Changing a minibinder against a LexA repressor DNA-binding domain-containing protein

The binder covered a helical surface near the C-terminal end of its target, a LexA repressor DNA-binding domain-containing protein from Enterobacteriaceae. That surface had a hydrophobic middle, rich in leucine and valine, with arginines and glutamates around its rim. All structures and binding outcomes described here came from computation, and none was measured.

Target sequence: MNSTSALTARQQEVLDMLADFQRRNGYPPTQKEVAQLMGAASPNAATDMLRKLEKKGAISLSKGVARGITINGIAKEDEAVSLLRAMVEGEAKSRDRAVAFLRARGAIA

Starting binder sequence: MEEFLARFAAALENEELARRFRRALRRFIRRNIKDDEDRRIFRLAIDEVFQILRDRFRRRRRRDDD

Folding the sequences together gives this model.
Amino acid sequence: MNSTSALTARQQEVLDMLADFQRRNGYPPTQKEVAQLMGAASPNAATDMLRKLEKKGAISLSKGVARGITINGIAKEDEAVSLLRAMVEGEAKSRDRAVAFLRARGAIA
Amino acid sequence: MEEFLARFAAALENEELARRFRRALRRFIRRNIKDDEDRRIFRLAIDEVFQILRDRFRRRRRRDDD
């Protein structure tokens, strides 16, 4: 049920590495490149980490695609844009959405 | 709302533009939302969204320095 608070510090670091790589290059890294970014001794360590991130919803992995890592932080940014738009337009549901968003993140009770 | 999305996209690429957009949104809430509790909720939501974006950019820059 938790989003960001469910990630360990190491998982968050790897997620940031994926995002930085994609920003600099315009495409996501391969699993081998992830291993290099992590400084891992084994490609299996990168695969395990990516699976953990996928299970927690931080990324999505596409089968049969060499650069098939999709960072769901972009999806969360789309949700954030939708919420901000709703607030500006004065939609009645925007208050409930903002409360739910803040509760999910632990910013309010 | 194409203008809103363009400003948000620009804010994702430039921290200075993000700060300006955040301030504009906070000002908009203050001027247009009358209920104090609602204003507080919306301000917190705006700050939380931009904190997420800022933390990602700051982590990259701080890592380069450290």

The 66-residue binder had three helices. Helix 1 lay against target V81, L84, R85 and V88, and helix 2 reached L84 and V88. Helix 3 ran across target A80, M87, A98, F101 and L102, with salt bridges from binder D38 to target R95 and from binder E48 to target R105. Each round made substitutions in the best binder so far, called the parent.

Round 1 combined F42->M, L44->F, E48->F and R60->Q in helix 3. F42 had rested on target M87, S94, R95 and A98, L44 on L102, and E48 on F101 and R105, while R60 had no lasting contact. The variant was predicted to grip the target more loosely than the parent and was dropped. It could not be placed reliably. Losing a ring and a salt bridge while adding bulk nearby may have spoiled the fit.

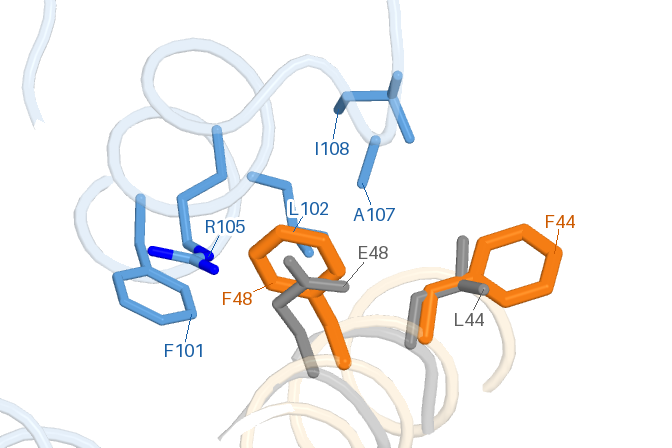
E48->F and L44->F on the parent's pose, with old side chains in gray, new ones in orange and target F101, L102, R105, A107 and I108 in blue. Only one of the repeated predictions is pictured each time, with dashes for its possible hydrogen bonds; the discussion ignores those that don't recur across predictions.

Round 2 made F4->L in helix 1 and D66->Q at the C-terminus. F4 had lain against target L84, R85 and V88, and D66 had no steady contact. The pair was predicted to favor binding and became the parent. L4 only grazed V88, but the binder shifted, bringing its L5 onto target V88 and E89 and its F8 onto R85 at the cost of some helix 2 contacts. The smaller side chain may have let helix 1 settle differently.

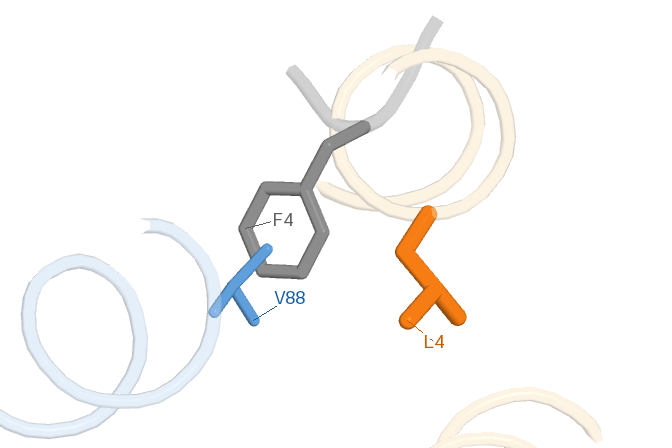
F4->L beside target V88, with the old binder overlaid on the new pose.

Round 3 tested M1->E alone, at a residue that had touched target V88 and E89. Modelled binding moved neither up nor down, so the parent stayed. E1 just brushed V88, suggesting that the methionine's packing mattered little.

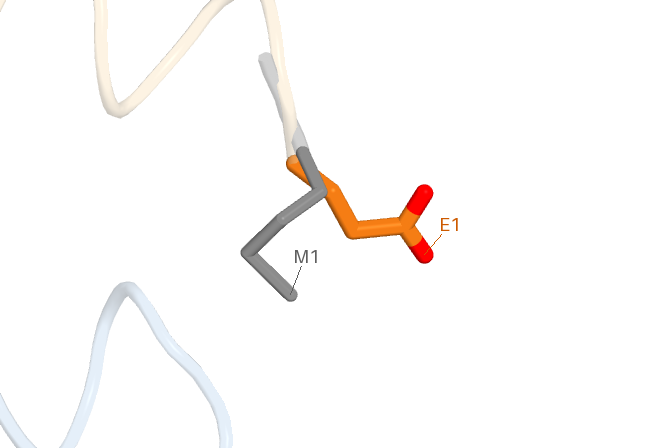
M1->E, with the old binder overlaid on the new pose and no target residue near enough to draw.

Round 4 brought F8->V, E48->Y and V49->N. F8 had covered target V81, L84 and R85. E48 had touched F101, L102 and A107 while pairing with R105, and V49 had sat on A80, L84 and F101. The variant was predicted to be a far looser binder and was discarded. No dependable pose emerged. A polar amide among hydrophobic groups, the missing ring and the missing charge could each have contributed.

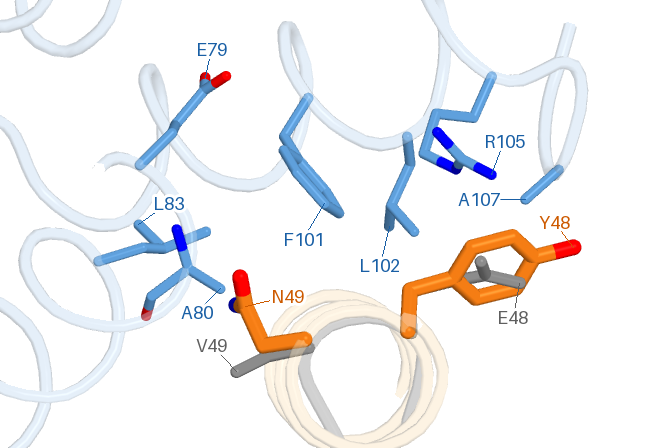
E48->Y and V49->N near target A80, F101, L102 and R105.

Round 5 made F8->L, E13->L and V49->A. F8 and V49 had flanked target L84, whereas E13 had no stable contact. The modelled association seemed to hold, and the parent was retained. L8 kept target L84 and R85 but lost V81, and A49 still reached A80, L84 and F101. Position 49 apparently tolerated a smaller side chain that stayed nonpolar.

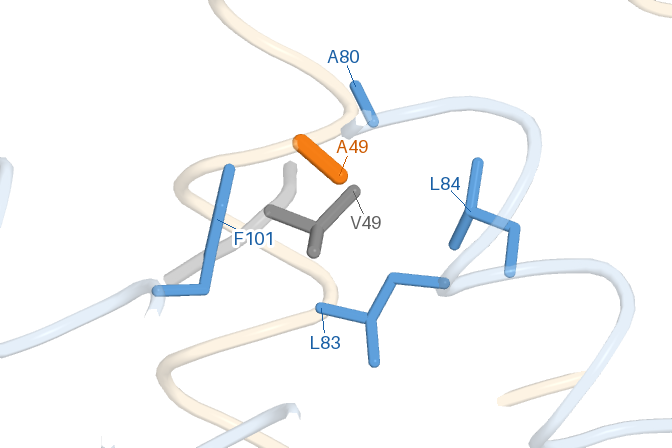
V49->A among target A80, L83, L84 and F101.

Round 6 joined F8->L with I41->F and R56->Q. F8 had lain on target V81, L84 and R85, I41 on A98 and V99, and R56 against E77. The computed grip was looser than the parent's, and the set was dropped. The pose was uncertain. Since F8->L had been tolerated in round 5, suspicion fell on the other two, perhaps on a ring too large for the space at position 41.

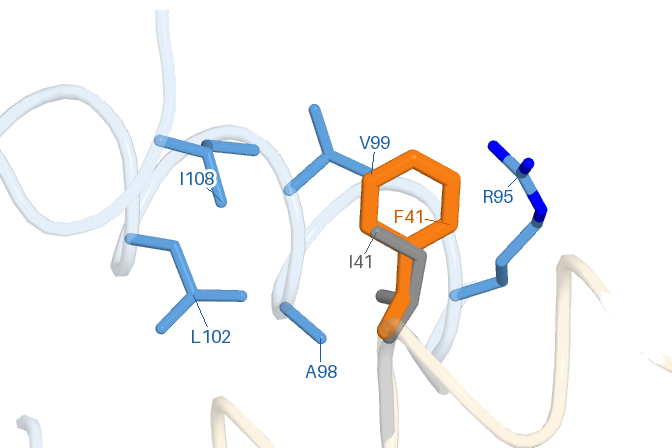
I41->F on the parent's pose, near target R95, A98, V99 and L102.

Round 7 made L12->K, F50->L and R56->E, at residues that had touched target V81, L84 and E77, respectively. The set was predicted to be neutral for binding and was not kept. K12 formed a salt bridge with target E77, E56 put a like charge beside that same glutamate, and L50 lost steady contact. Gains and losses may have cancelled.

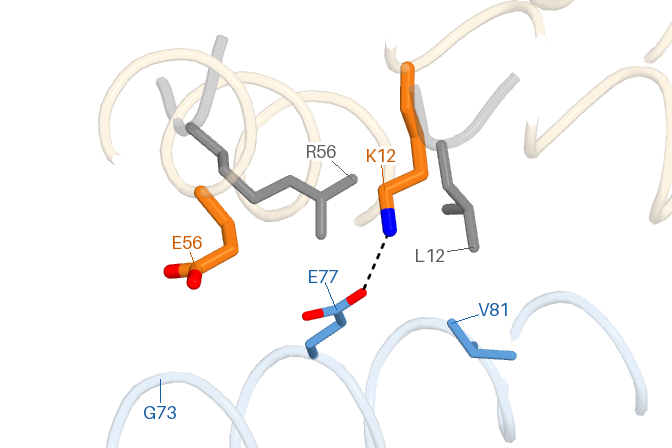
R56->E and L12->K near target G73, E77 and V81.

Round 8 tested R56->M alone. The arginine had leaned on target E77 without a salt bridge. Modelled binding moved upward, and the variant became the parent. M56 also leaned on E77, while binder I52 gained target K76 and binder F8 lost V81. Position 56 apparently needed no positive charge, and a flexible nonpolar chain may have better suited the carbon portion of the glutamate.

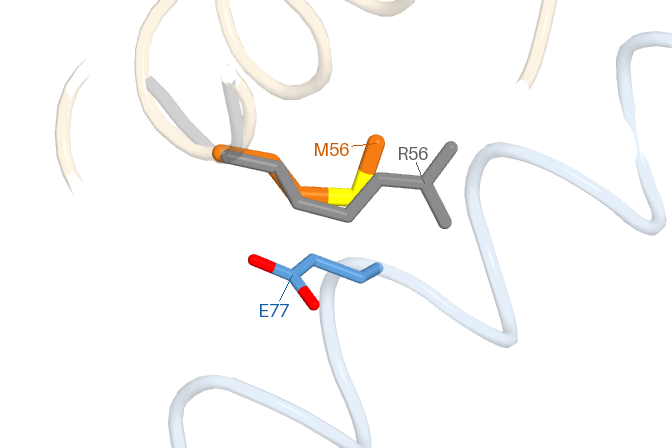
R56->M beside target E77, with the old binder overlaid on the new pose.

Round 9 combined L4->Q, L5->F, L12->Y and F42->M. In helix 1, L4 had grazed target V88, L5 had touched V88 and E89, and L12 had met V81. F42 had rested on M87, S94 and R95. The prediction was for much looser binding, so the parent stood. No reliable pose was found. F42->M had also featured in round 1, although two new rings in helix 1 offered another explanation.

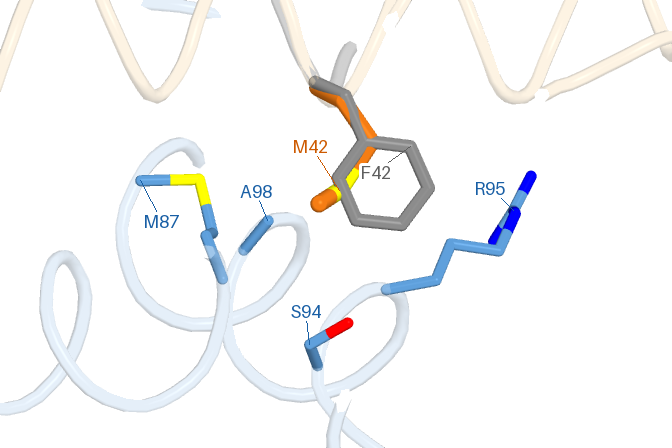
F42->M near target M87, S94, R95 and A98.

Round 10 made L5->M, F42->V and R63->H. L5 had lain against target V88 and E89, F42 against M87, S94 and R95, and R63 had brushed D16. The modelled association seemed to deteriorate sharply, and the variant was discarded. Again the binder could not be placed with confidence. Every variant lacking a ring at position 42 had lost ground, suggesting a need for a broad, flat side chain, though none isolated that change.

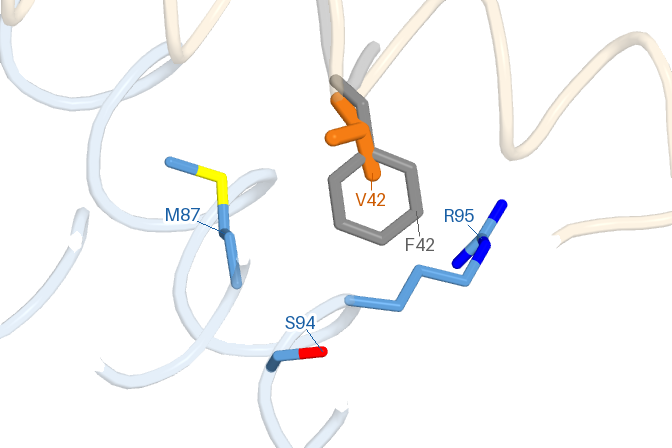
F42->V near target M87, S94 and R95.

Round 11 introduced E48->S, Q51->L and R59->E. E48 had formed a salt bridge with target R105 and R59 another with E77, while Q51 had skimmed R105. The variant was expected to hold the target more loosely and was dropped. S48 only brushed target F101, L102 and R105, and neither L51 nor E59 kept steady contact. The loss of both charge pairs was a likely cause.

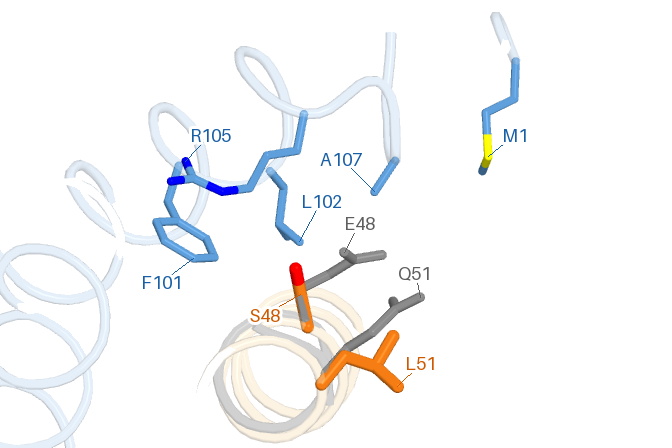
E48->S and Q51->L near target F101, L102, R105 and A107.

Round 12 made L5->R, K34->R, F42->Y and V49->A. L5 had touched target V88 and E89, F42 had covered M87, S94 and R95, and V49 had met A80, L84 and F101. K34, in a loop, had no lasting contact. The set was computed to favor binding, and all four were carried forward. R5 stayed on target V88 and formed a salt bridge with E89. Y42 kept the ring's contacts and added a hydrogen bond to the backbone of R95, while A49 kept its neighbors and R34 remained free. Either new polar interaction could have helped, since each came without giving up the packing at its position.

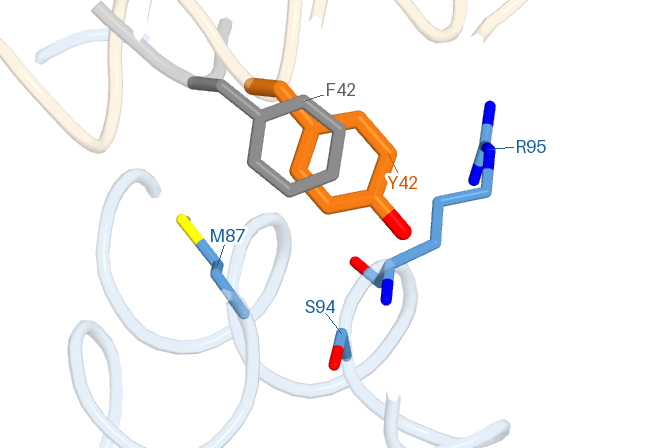
F42->Y beside target M87, S94 and R95.

Round 13 combined F8->L, L25->K and R59->Y. F8 had covered target L84, R85 and V88, L25 in helix 2 had grazed L84 and M87, and R59 had paired with E77. Modelled binding moved steeply downward, and the parent stayed. The binder shifted, leaving L8 scarcely on target L84, K25 out of steady contact and Y59 brushing S5, L7 and A58. The salt bridges to E77 and E89 both disappeared. A lysine beside the hydrophobic patch may have helped unsettle the pose.

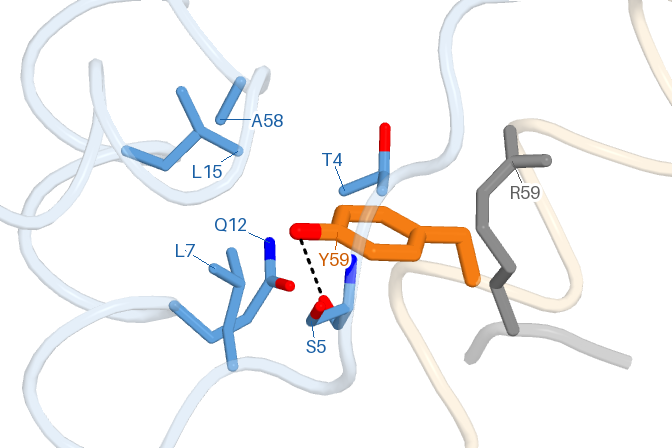
R59->Y near target S5, L7 and A58, with the old binder overlaid on the new pose.

Round 14 made M1->S, F21->L and D65->A. M1 and F21 had both touched target V88, and D65 had no stable contact. The variant was predicted to bind more tightly and became the parent. S1 only skimmed V88, and L21 and A65 had no steady contact, but binder L4 gained packing on target V88 and binder R5 on E89. Less bulk around V88 may have let helix 1 sit closer.

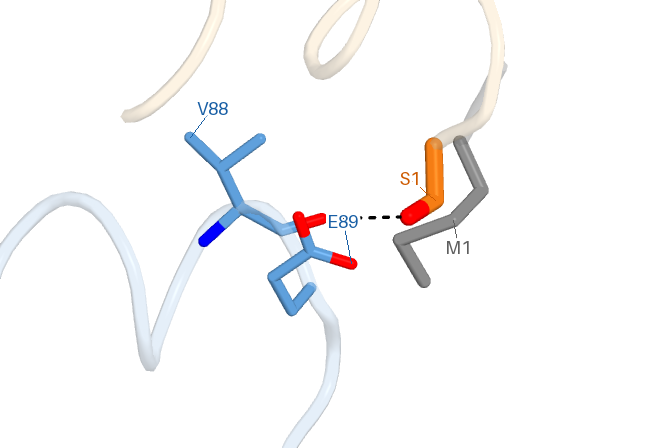
M1->S near target V88 and E89, with the old binder overlaid on the new pose.

Round 15 brought three conservative substitutions, D38->E, I41->V and I46->M. D38 had paired with target R95, I41 had spanned A98, V99 and L102, and I46 had rested on M87. The modelled association seemed to weaken, and the set was dropped. E38 touched R95 without a salt bridge, V41 kept only A98, and M46 lightly brushed L84 and M87. Thinner packing probably contributed, showing how much even similar side chains could differ in reach.

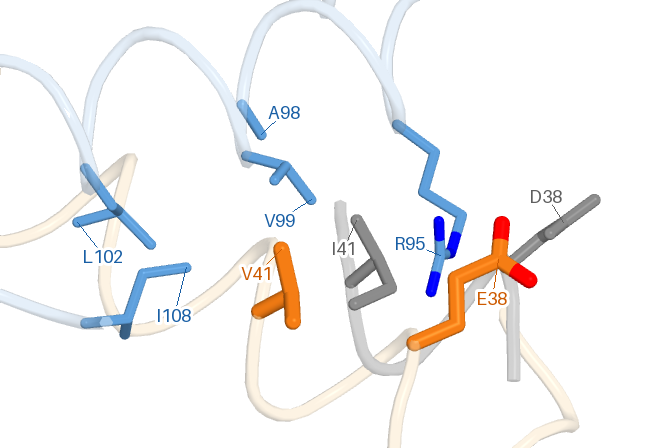
I41->V and D38->E near target R95, A98, V99 and L102.

Round 16 made E13->Q, D38->K and R63->A. E13 had no steady contact, D38 had formed a salt bridge with target R95, and R63 had paired with target D16 and D20. The predicted grip was tighter than the parent's, and all three were carried forward. K38 lay against R95, while Q13 and A63 made no lasting contact. Binder L25 gained target L84, and binder R5 moved beside the like-charged R85. These contacts did not readily explain the gain, but suggested that the lost salt bridges were dispensable.

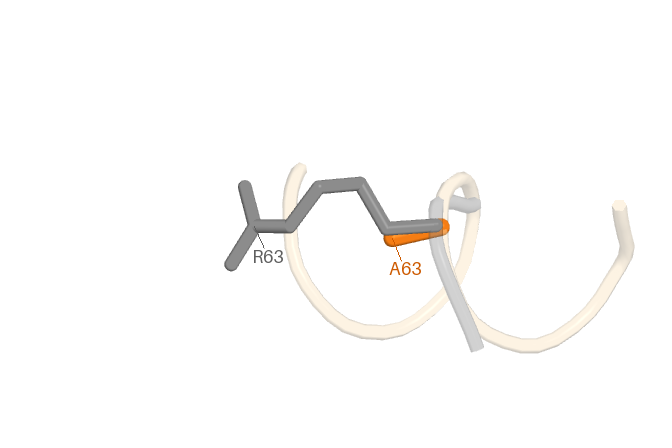
R63->A, with the old binder overlaid on the new pose and no target residue near enough to draw.

Round 17 combined L4->P, R5->D, K38->E and A45->E. L4 had touched target V88 and E89, R5 had lain against R85, K38 against R95, and A45 between M87 and L102. The set was predicted to be strongly unfavorable for binding and was discarded. No trustworthy pose remained. Proline could have disturbed helix 1, and glutamate at position 45 would have pushed a larger, charged group into a hydrophobic space.

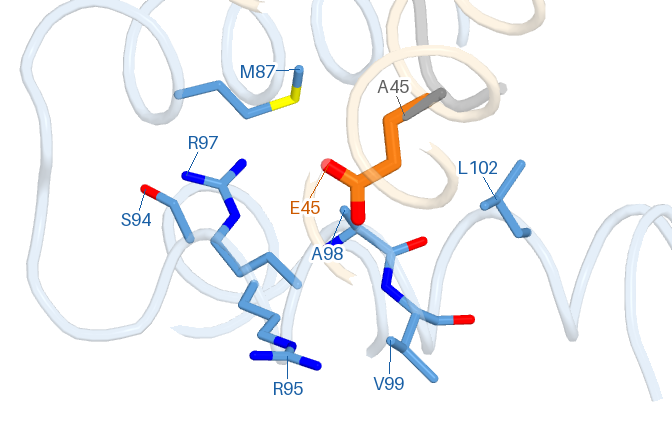
A45->E on the parent's pose, near target M87, A98 and L102.

Round 18 tested L25->F alone, where the leucine had touched target L84. Modelled binding moved downward, so the parent stayed. F25 reached both L84 and V88, but binder R5 left target R85 and binder D35 lost a salt bridge with target R95. The ring may have nudged the binder out of position, so extra contact at one site did not make a better design.

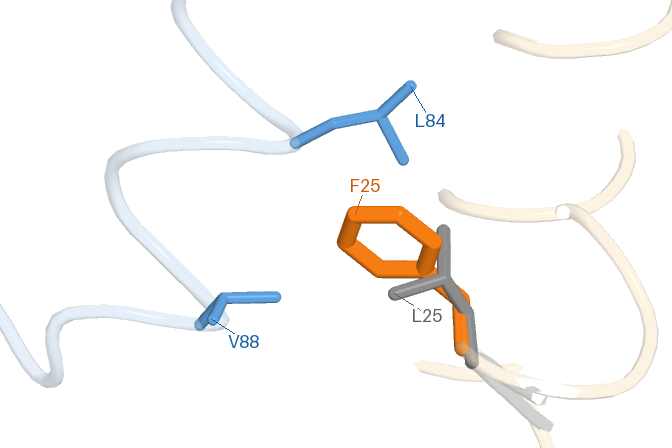
L25->F near target L84 and V88, with the old binder overlaid on the new pose.

The best design overall was the variant from round 16, which was predicted to bind far better than the starting binder and had a confidently modelled interface. It carried M1->S, F4->L, L5->R, E13->Q, F21->L, K34->R, D38->K, F42->Y, V49->A, R56->M, R63->A, D65->A and D66->Q.

Final binder sequence: SEELRARFAAALQNEELARRLRRALRRFIRRNIRDDEKRRIYRLAIDEAFQILRDMFRRRRRADAQ

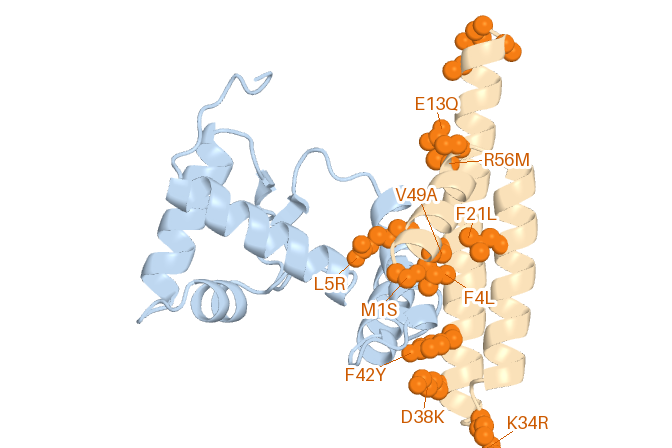
The final complex, with the target in pale blue, the binder in pale orange and side chains that differ from the start as orange spheres.

Taken together, the predictions favored closely fitted nonpolar side chains over the target's hydrophobic middle. Binder L4, F8, L12, L25 and F28 covered target V81, L84 and V88, while binder I41, L44, A45, I46 and A49 covered M87, A98, F101 and L102 as well as L84. The favored choices were a ring at position 42, with tyrosine able to bond to the backbone of target R95, isoleucine at 41, and small nonpolar residues at 45 and 49. At the rim, they were glutamate at 48 facing target R105, and methionine at 56 and arginine at 59 facing target E77. Salt bridges from positions 38 and 63 appeared unnecessary.

The predictions argued against polar or charged groups at binder positions 25, 45 and 49, added rings at 25 and 41, proline in helix 1, and giving up the ring at 42 or the charge at 48. Only the benefit of R56->M, the cost of L25->F and the neutrality of M1->E were seen in isolation, so the other preferences were inferences from substitutions made together.